# Nanobody design review: a Bacteroidota N-acetyltransferase domain

The target is an N-acetyltransferase domain-containing protein from Bacteroidota, and the sequence used may be a single domain of it. The site spans several strands and their adjoining loops, mixing charged side chains with aromatic and aliphatic ones.

Target sequence: MEIKHFNGDKKGQFEAFSDEEKAGLMTYKWYDDHCITIDHTEVYSSFEGKGVGKKLIVEGVAYARKNDLKIRPTCPFAKKYLERTSDYDDVLY

The binder is a 120-residue nanobody, numbered sequentially along the chain instead of by an antibody scheme.

Starting design: QVQLQESGGGLVQPGGSLRLSCAASGSGFIITQVGWYRQDPGKGRELVALIDSDDEADYAGSVKGRFTISRDNAKNTVYLEMSSLKPEDTAVYYCNAVAKDLGGSAYDFWGQGTQVTVSS

A model of the two together, with the target as the first chain:
């Protein structure tokens, strides 16, 4: 499963692909120059229960760490995943 | 089911312009995002422009300033206006719609693609 990243001026997204099929989508909006808001996570119905949401969040965290960004997780899945442990305190807003 | 039909591809010289259309039809879904992807032979599909349900658009750096995505809700059609075309823009262009059914499940739908060739 491959995660592809699109980053625009105002928003971006991570997309999970299984071969050529989309498996999931995680969107974010730029809050400021150093902070993104992860506002939506979707797992497409044929890929539910396969850890796709986790893979998307892990890639978003890697992006934030690499680029010295903070994450505002407003999406319920992202919020729960990032806040359940102290392991992500370095990227939480 | 959502059905997507692309049109507007063709052969154009470098520096030229094309307008692609993606017409959506069908029922039972609410479209939340439309994106234009392109694919070179032997490569995966690359997202080049997207537009959300609030008409907010964004672009890949490689096409920013040259491509414009827009939507006409009355016609259920999304457009990609391409200008200052370069040989590296040569690809099959696909539109993709992300949608939710009435039960809230998420799906995506692809069109069949339209060829854009930029060559002298």
């Amino acid at each position: 499963m491959e995660i592809k990243h699109f980053n625009g001026d105002k928003k971006g997204q991570f997309e999970a692909f299984s071969d050529e099929e989309k498996a999931g989508l995680m969107t974010y909006k730029w809050y400021d120059d150093h902070c993104i808001t992860i506002d939506h996570t979707e797992v497409y119905s044929s890929f539910e229960g396969k850890g796709v949401g986790k893979k998307l969040i892990v890639e978003g965290v890697a992006y934030a760490r690499k680029n010295d960004l903070k994450i505002r997780p407003t999406c319920p899945f992202a919020k729960k995943y990032l806040e359940r442990t102290s392991d992500y305190d370095d990227v939480l807003y | 089911q959502v059905q997507l039909q692309e049109s507007g591809g063709g052969l154009v010289q470098p520096g030229g312009s094309l307008r692609l259309s993606c017409a959506a039809s069908g029922s039972g879904f609410i479209i939340t995002q439309v994106g234009w992807y392109r694919q070179d032979p032997g490569k995966g599909r690359e997202l080049v422009a997207l537009i959300d349900s609030d008409d907010e658009a964004d672009y890949a750096g490689s096409v920013k300033g040259r491509f414009t995505i827009s939507r006409d809700n009355a016609k259920n059609t999304v457009y990609l206006e391409m200008s200052s075309l370069k040989p590296e823009d040569t690809a099959v262009y696909y539109c993709n719609a992300v949608a939710k059914d009435l039960g809230g499940s998420a799906y995506d739908f692809w069109g069949q693609g339209t060829q854009v060739t930029v060559s002298s």

All structures and outcomes here come from computational prediction, and none is measured.

In the starting model, the binder's CDR2 lies against the target's Phe6 and its Gly8 to Lys11 loop, while CDR1 reaches target Gln13. Framework Tyr37 hydrogen-bonds to target Glu15 and Lys22, and CDR3 runs from Lys22 across Leu25, Glu42, Tyr44 and Ser45. Each variant is made from the best design so far and compared with it.

## CDR3 at target Lys22 and Tyr44

D108K reverses the charge of binder Asp108, which packs against target Lys22 and Tyr44. The variant is predicted to bind far worse. The model finds no reliable placement for the nanobody, plausibly because the new lysine brings a positive charge next to Lys22.

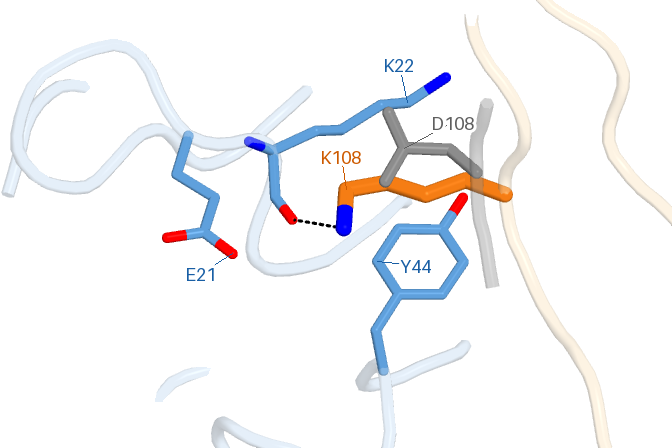
D108K beside target Glu21, Lys22 and Tyr44, with the old side chain in gray, the new one in orange and the target's residues in blue. Dashes in these pictures mark polar contacts in a single prediction; the text follows the consensus of the predictions, so the two can differ.

V34T changes a CDR1 valine with no consistent target contact, and D108S shortens the aspartate lying against Lys22 and Tyr44. Together they rank about level with the starting design, which is kept. Binder Thr34 stays off the target, and Ser108 retains both neighbors. Framework Trp110 gains a hydrogen bond to the backbone of target Glu20, while CDR2 loses some contact with target Lys10 and Lys11. These gains and losses may cancel.

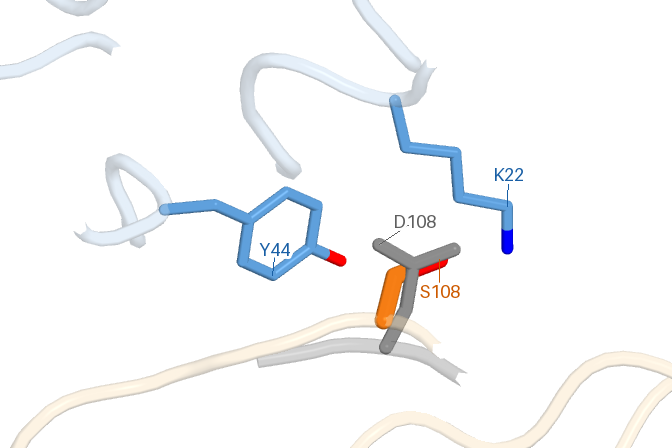
D108S with target Lys22 and Tyr44.

D108I puts a branched hydrocarbon in place of the same aspartate beside Lys22 and Tyr44. This is a much poorer predicted binder, with no dependable bound arrangement. Isoleucine may be the wrong shape for the spot, or a poor partner for the lysine's charged tip, but there are no contacts to check.

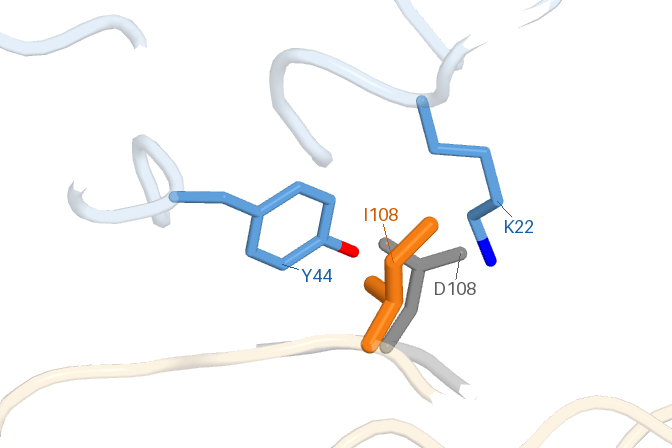
D108I with target Lys22 and Tyr44.

## The Lys11 loop and the Leu25 patch

D52Q removes the charge from binder Asp52, a CDR2 residue that only grazes target Lys11. The variant ranks lower. Gln52 is just as peripheral, but the surrounding contacts shift: Lys11 trades its salt bridge with binder Asp58 for one with Asp54, and loses its packing with Leu50 and backbone hydrogen bond with Glu56. Asp52 may help hold Lys11 in a favorable place among the acidic CDR2 residues.

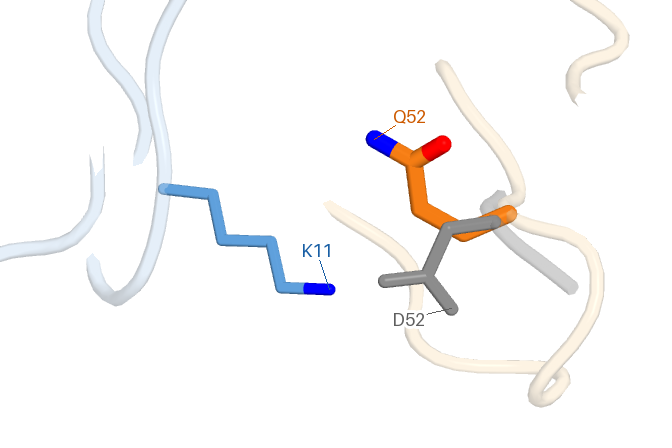
D52Q with target Lys11.

V98E places an acid at binder Val98, which rests on target Leu25 and Tyr44 from CDR3. It is expected to reduce affinity. Glu98 forms a salt bridge with Lys22 and a hydrogen bond with Tyr44, but also comes close to the like-charged target Glu15. Binder Ala106 and Tyr107 lose their hold on target Ser45. The repulsion and the loosened loop probably outweigh the new bonds.

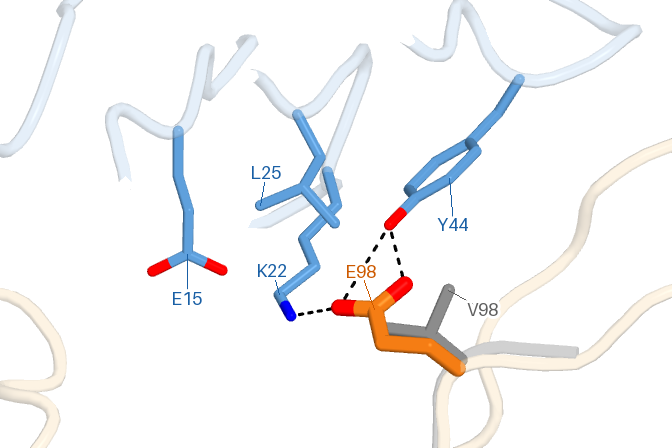
V98E among target Glu15, Lys22, Leu25 and Tyr44.

D58R and Y107M come as a pair. Binder Asp58 packs against target Phe6, Gly8 and Lys11, hydrogen-bonds to the backbone of Asp9, Lys10 and Lys11, and forms a salt bridge with Lys11. Binder Tyr107 lies against target Ser45. By the model, the variant is far less likely to bind. Arg58 keeps only its packing with Gly8 and Lys11, and Met107 merely brushes target Tyr44. A carboxylate can accept hydrogen bonds from backbone NH groups where arginine cannot, so that loss is a likely cause, though Y107M may contribute.

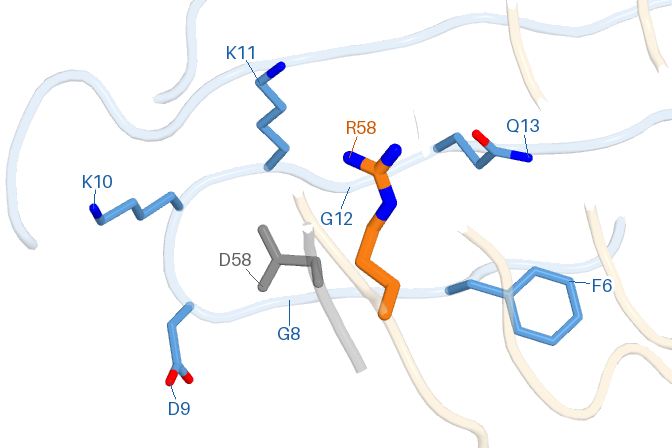
D58R with target Phe6 and the stretch from Gly8 to Gln13.

## From Gln13 to the Glu42–Ser45 segment

V98I and A106T enlarge two CDR3 side chains. Val98 touches target Leu25 and Tyr44, while Ala106 packs against Glu42 and Tyr44 and makes a backbone-to-backbone hydrogen bond with Ser45. The pair is predicted to bind worse. Thr106 gains a hydrogen bond to Glu42 but loses the one to Ser45, and Ile98 only skims Lys22, Leu25 and Tyr44. Binder Tyr37 and Asn96 also stop packing against Lys22, suggesting that CDR3 sits less snugly.

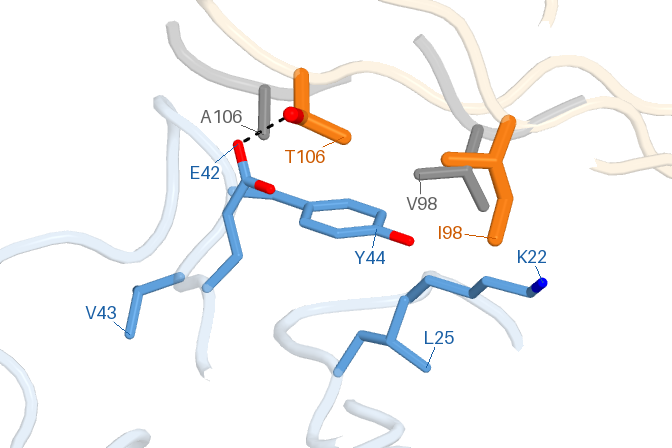
A106T and V98I with target Lys22, Leu25, Glu42, Val43 and Tyr44.

Q33L replaces the CDR1 glutamine that hydrogen-bonds to target Gln13, and V98I again extends the valine over Leu25 and Tyr44. The variant ranks far lower, and the model cannot settle on a complex. Leucine's side chain cannot make that hydrogen bond. Since Ile98 allowed a bound arrangement in the previous variant, suspicion falls on Q33L, although it is never tested alone.

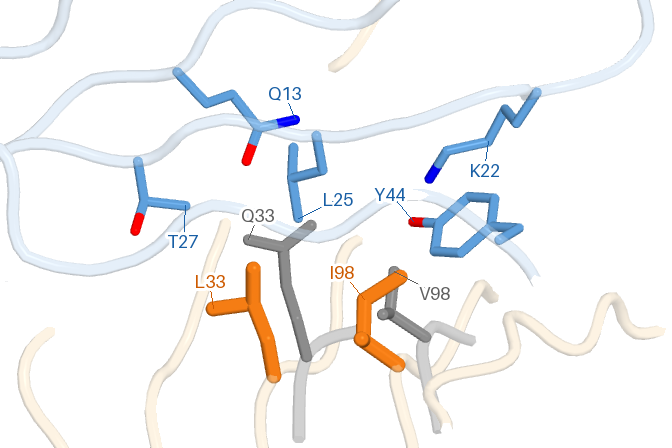
V98I and Q33L with target Gln13, Lys22, Leu25, Thr27 and Tyr44.

A106D puts an acid at the alanine that touches target Glu42, Tyr44 and Ser45. It is expected to reduce affinity sharply. Asp106 keeps the packing and the backbone bond, but its charge sits close to Glu42, which loses its salt bridge with binder Lys100. Repulsion between the two carboxylates is the likely explanation.

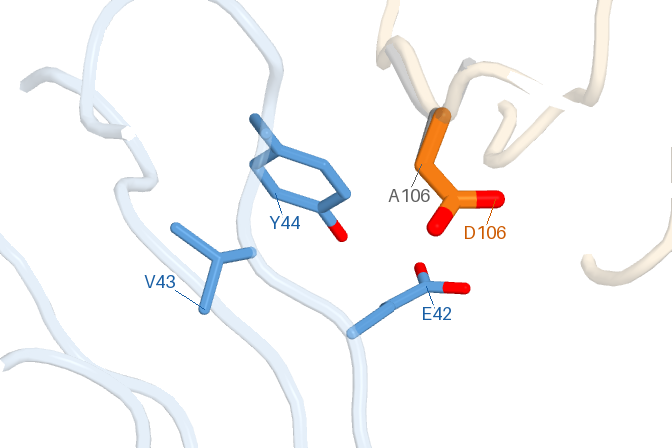
A106D with target Glu42, Val43 and Tyr44.

## CDR3 around Lys22

V98W and D108W introduce large rings at the valine on target Leu25 and Tyr44 and the aspartate on Lys22 and Tyr44. The result is a poorer predicted binder. Trp98 reaches target Leu25, His40 and Glu42, and Trp108 spreads across Lys22, Leu25, Glu42 and Tyr44. Meanwhile, binder Tyr37 and Asn96 lose their packing with Lys22, and Tyr107 leaves Ser45. The rings seem to make their contacts by displacing existing ones.

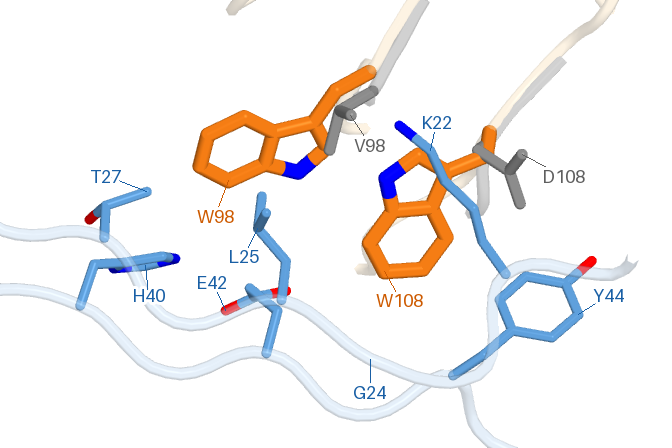
D108W and V98W with target Lys22, Leu25, His40, Glu42, Tyr44 and nearby residues.

D108S now appears alone, at the aspartate that packs against Lys22 and Tyr44. It is predicted to bind better and is carried forward in the best design so far. Ser108 keeps both contacts, and binder Trp110 again bonds to the backbone of target Glu20. Some contact with target Lys11 and Leu25 is lost. A small, neutral, polar side chain may let this edge settle more closely than aspartate, lysine, isoleucine or tryptophan does. The comparison also suggests that V34T offset this benefit earlier, though the contacts do not show how.

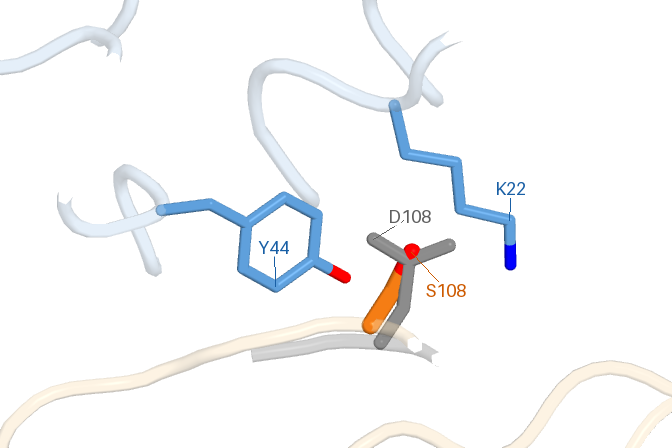
D108S with target Lys22 and Tyr44.

N96R replaces binder Asn96, which hydrogen-bonds to and packs against target Lys22, while Y107H replaces the tyrosine on Ser45. The variant is far less likely to bind, by the model, which gives no trustworthy complex. A long, positive arginine facing Lys22 is a plausible cause, but its effect cannot be separated from that of the histidine.

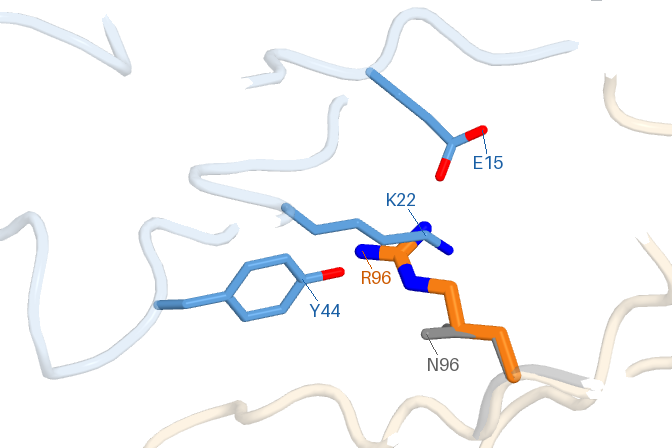
N96R with target Glu15, Lys22 and Tyr44, with the variant overlaid on the earlier design's pose.

## The CDR2 and CDR3 flanks

A57W enlarges a CDR2 alanine that scarcely reaches target Lys11, and K100H replaces the CDR3 lysine that forms a salt bridge with target Glu42. The pair ranks higher, and both substitutions join Ser108 in the best design so far. His100 hydrogen-bonds to Glu42 and packs against it. Trp57 still makes little contact with Lys11, but neighboring Asp58 regains its hydrogen bond to that residue's backbone, while coming close to the like-charged target Asp9. A closer fit at Glu42, a reseated CDR2 or both could explain the gain.

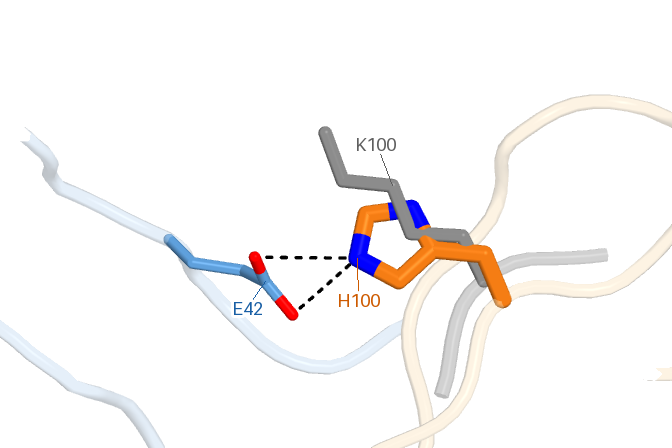
K100H with target Glu42.

L50Y changes the CDR2 leucine lying on target Phe6, and Y107R changes the tyrosine against Ser45. This variant is predicted to bind much worse. Tyr50 touches both Phe6 and Lys11, but Arg107 makes only glancing contact with Tyr44 and Ser45. Binder Glu56 gives up its backbone bond to Lys11 and forms salt bridges with target Lys11 and Lys29. Crowding in CDR2 or the loss of the Tyr107 ring could be responsible.

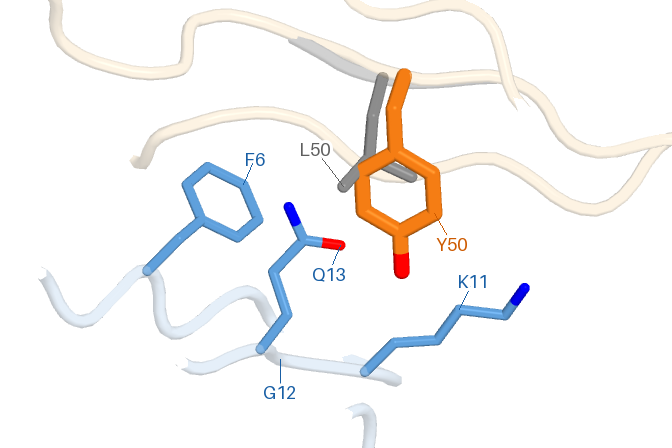
L50Y with target Phe6, Lys11, Gly12 and Gln13.

N96D adds a negative charge to the asparagine bonded to target Lys22, and A106M lengthens the alanine touching Glu42, Tyr44 and Ser45. The combination is expected to enhance affinity, and both are carried forward. Asp96 forms a salt bridge with Lys22. Met106 preserves the backbone bond to Ser45 and packs across target Leu25, Glu42, Val43 and Tyr44, although binder Val98 loses Tyr44. Both changes look chemically apt: one complements a charge, and the other covers a partly nonpolar patch with a flexible chain. Neither is tested alone.

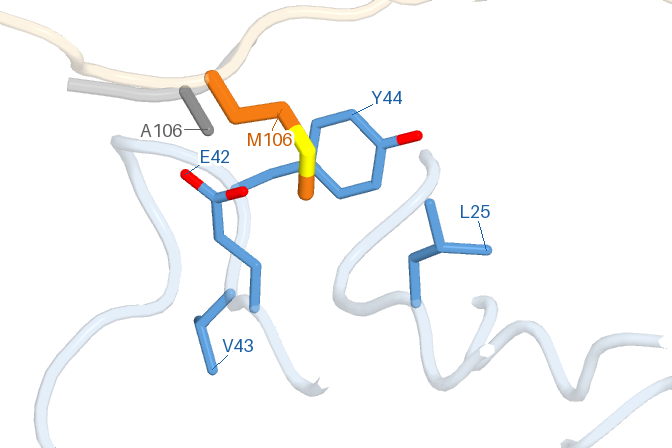
A106M with target Leu25, Glu42, Val43 and Tyr44.

L50I swaps the leucine on target Phe6 for its isomer. Predicted binding is essentially unchanged, so leucine stays. Ile50 touches Phe6 and Lys11, binder Val98 recovers Tyr44, and Met106 loses Leu25. Either medium-sized aliphatic residue appears to serve at position 50.

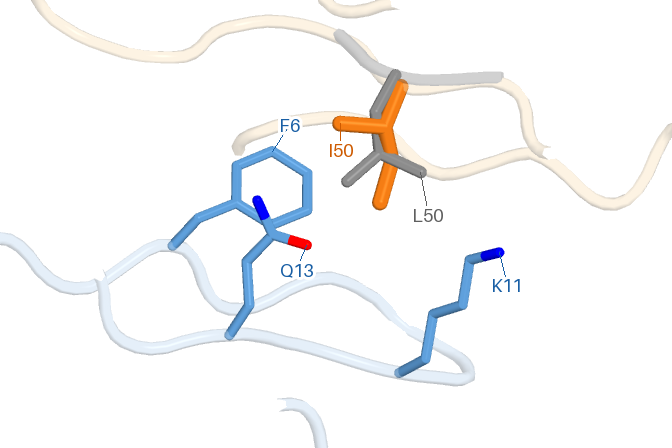
L50I with target Phe6, Lys11 and Gln13.

D52W and D96Y replace two binder aspartates with aromatics. In the best design so far, Asp52 forms a salt bridge with target Lys11, and Asp96 forms one with Lys22. The variant ranks far lower. Trp52 packs against target Phe6, Lys11, Gly12 and Gln13, but Tyr96 hardly reaches Lys22. Framework packing against target Glu15 and Gln13 also weakens, and Trp57 loses a backbone bond to Lys10. The added surface apparently cannot make up for these losses and the missing charge pairs, even though binder Asp54 picks up Lys11.

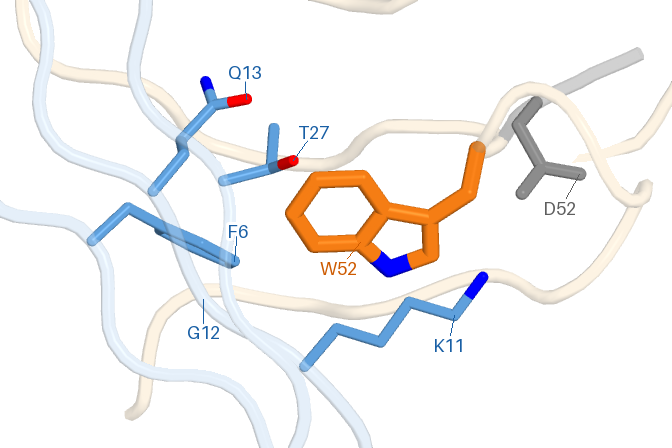
D52W with target Phe6, Lys11, Gly12, Gln13 and Thr27.

## The complete interface

The best design overall carries A57W, N96D, K100H, A106M and D108S. It is predicted to bind far better than the starting design, with a confidently modelled interface.

Final design: QVQLQESGGGLVQPGGSLRLSCAASGSGFIITQVGWYRQDPGKGRELVALIDSDDEWDYAGSVKGRFTISRDNAKNTVYLEMSSLKPEDTAVYYCDAVAHDLGGSMYSFWGQGTQVTVSS

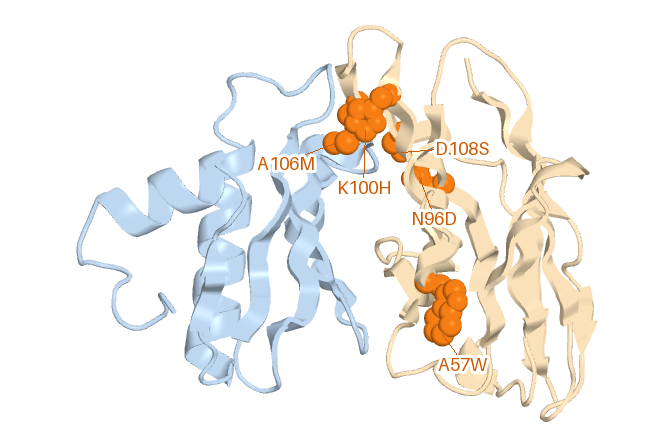
The final complex, with the target in pale blue, the binder in pale orange and the side chains that differ from the start as orange spheres.

## What this target wants

The predictions favor acidic partners for the target's lysines. Binder Asp52 pairs with Lys11, Glu56 with Lys10 and Asp96 with Lys22, while Asp58 bonds to the backbone of the Asp9 to Lys11 loop. Between these regions, the models retain binder Gln33 against target Gln13 and Tyr37 against Glu15 and Lys22. Target Phe6 is covered by binder Leu47 and by leucine or isoleucine at position 50.

In CDR3, the predictions favor valine at 98, a hydrogen-bond partner for target Glu42 such as histidine at 100, a flexible nonpolar residue at 106 that preserves the backbone bond to Ser45, and a small, neutral, polar residue at 108. Binder Tyr107 is worth keeping, since every variant replacing it ranks far lower, though each also has a second substitution. Of the retained changes, only D108S has its predicted benefit shown in isolation.

The predictions argue against positive residues facing target Lys22, acids close to Glu15 or Glu42, removal of the acids at binder positions 52 and 58, and bulky rings that gain surface by displacing established contacts.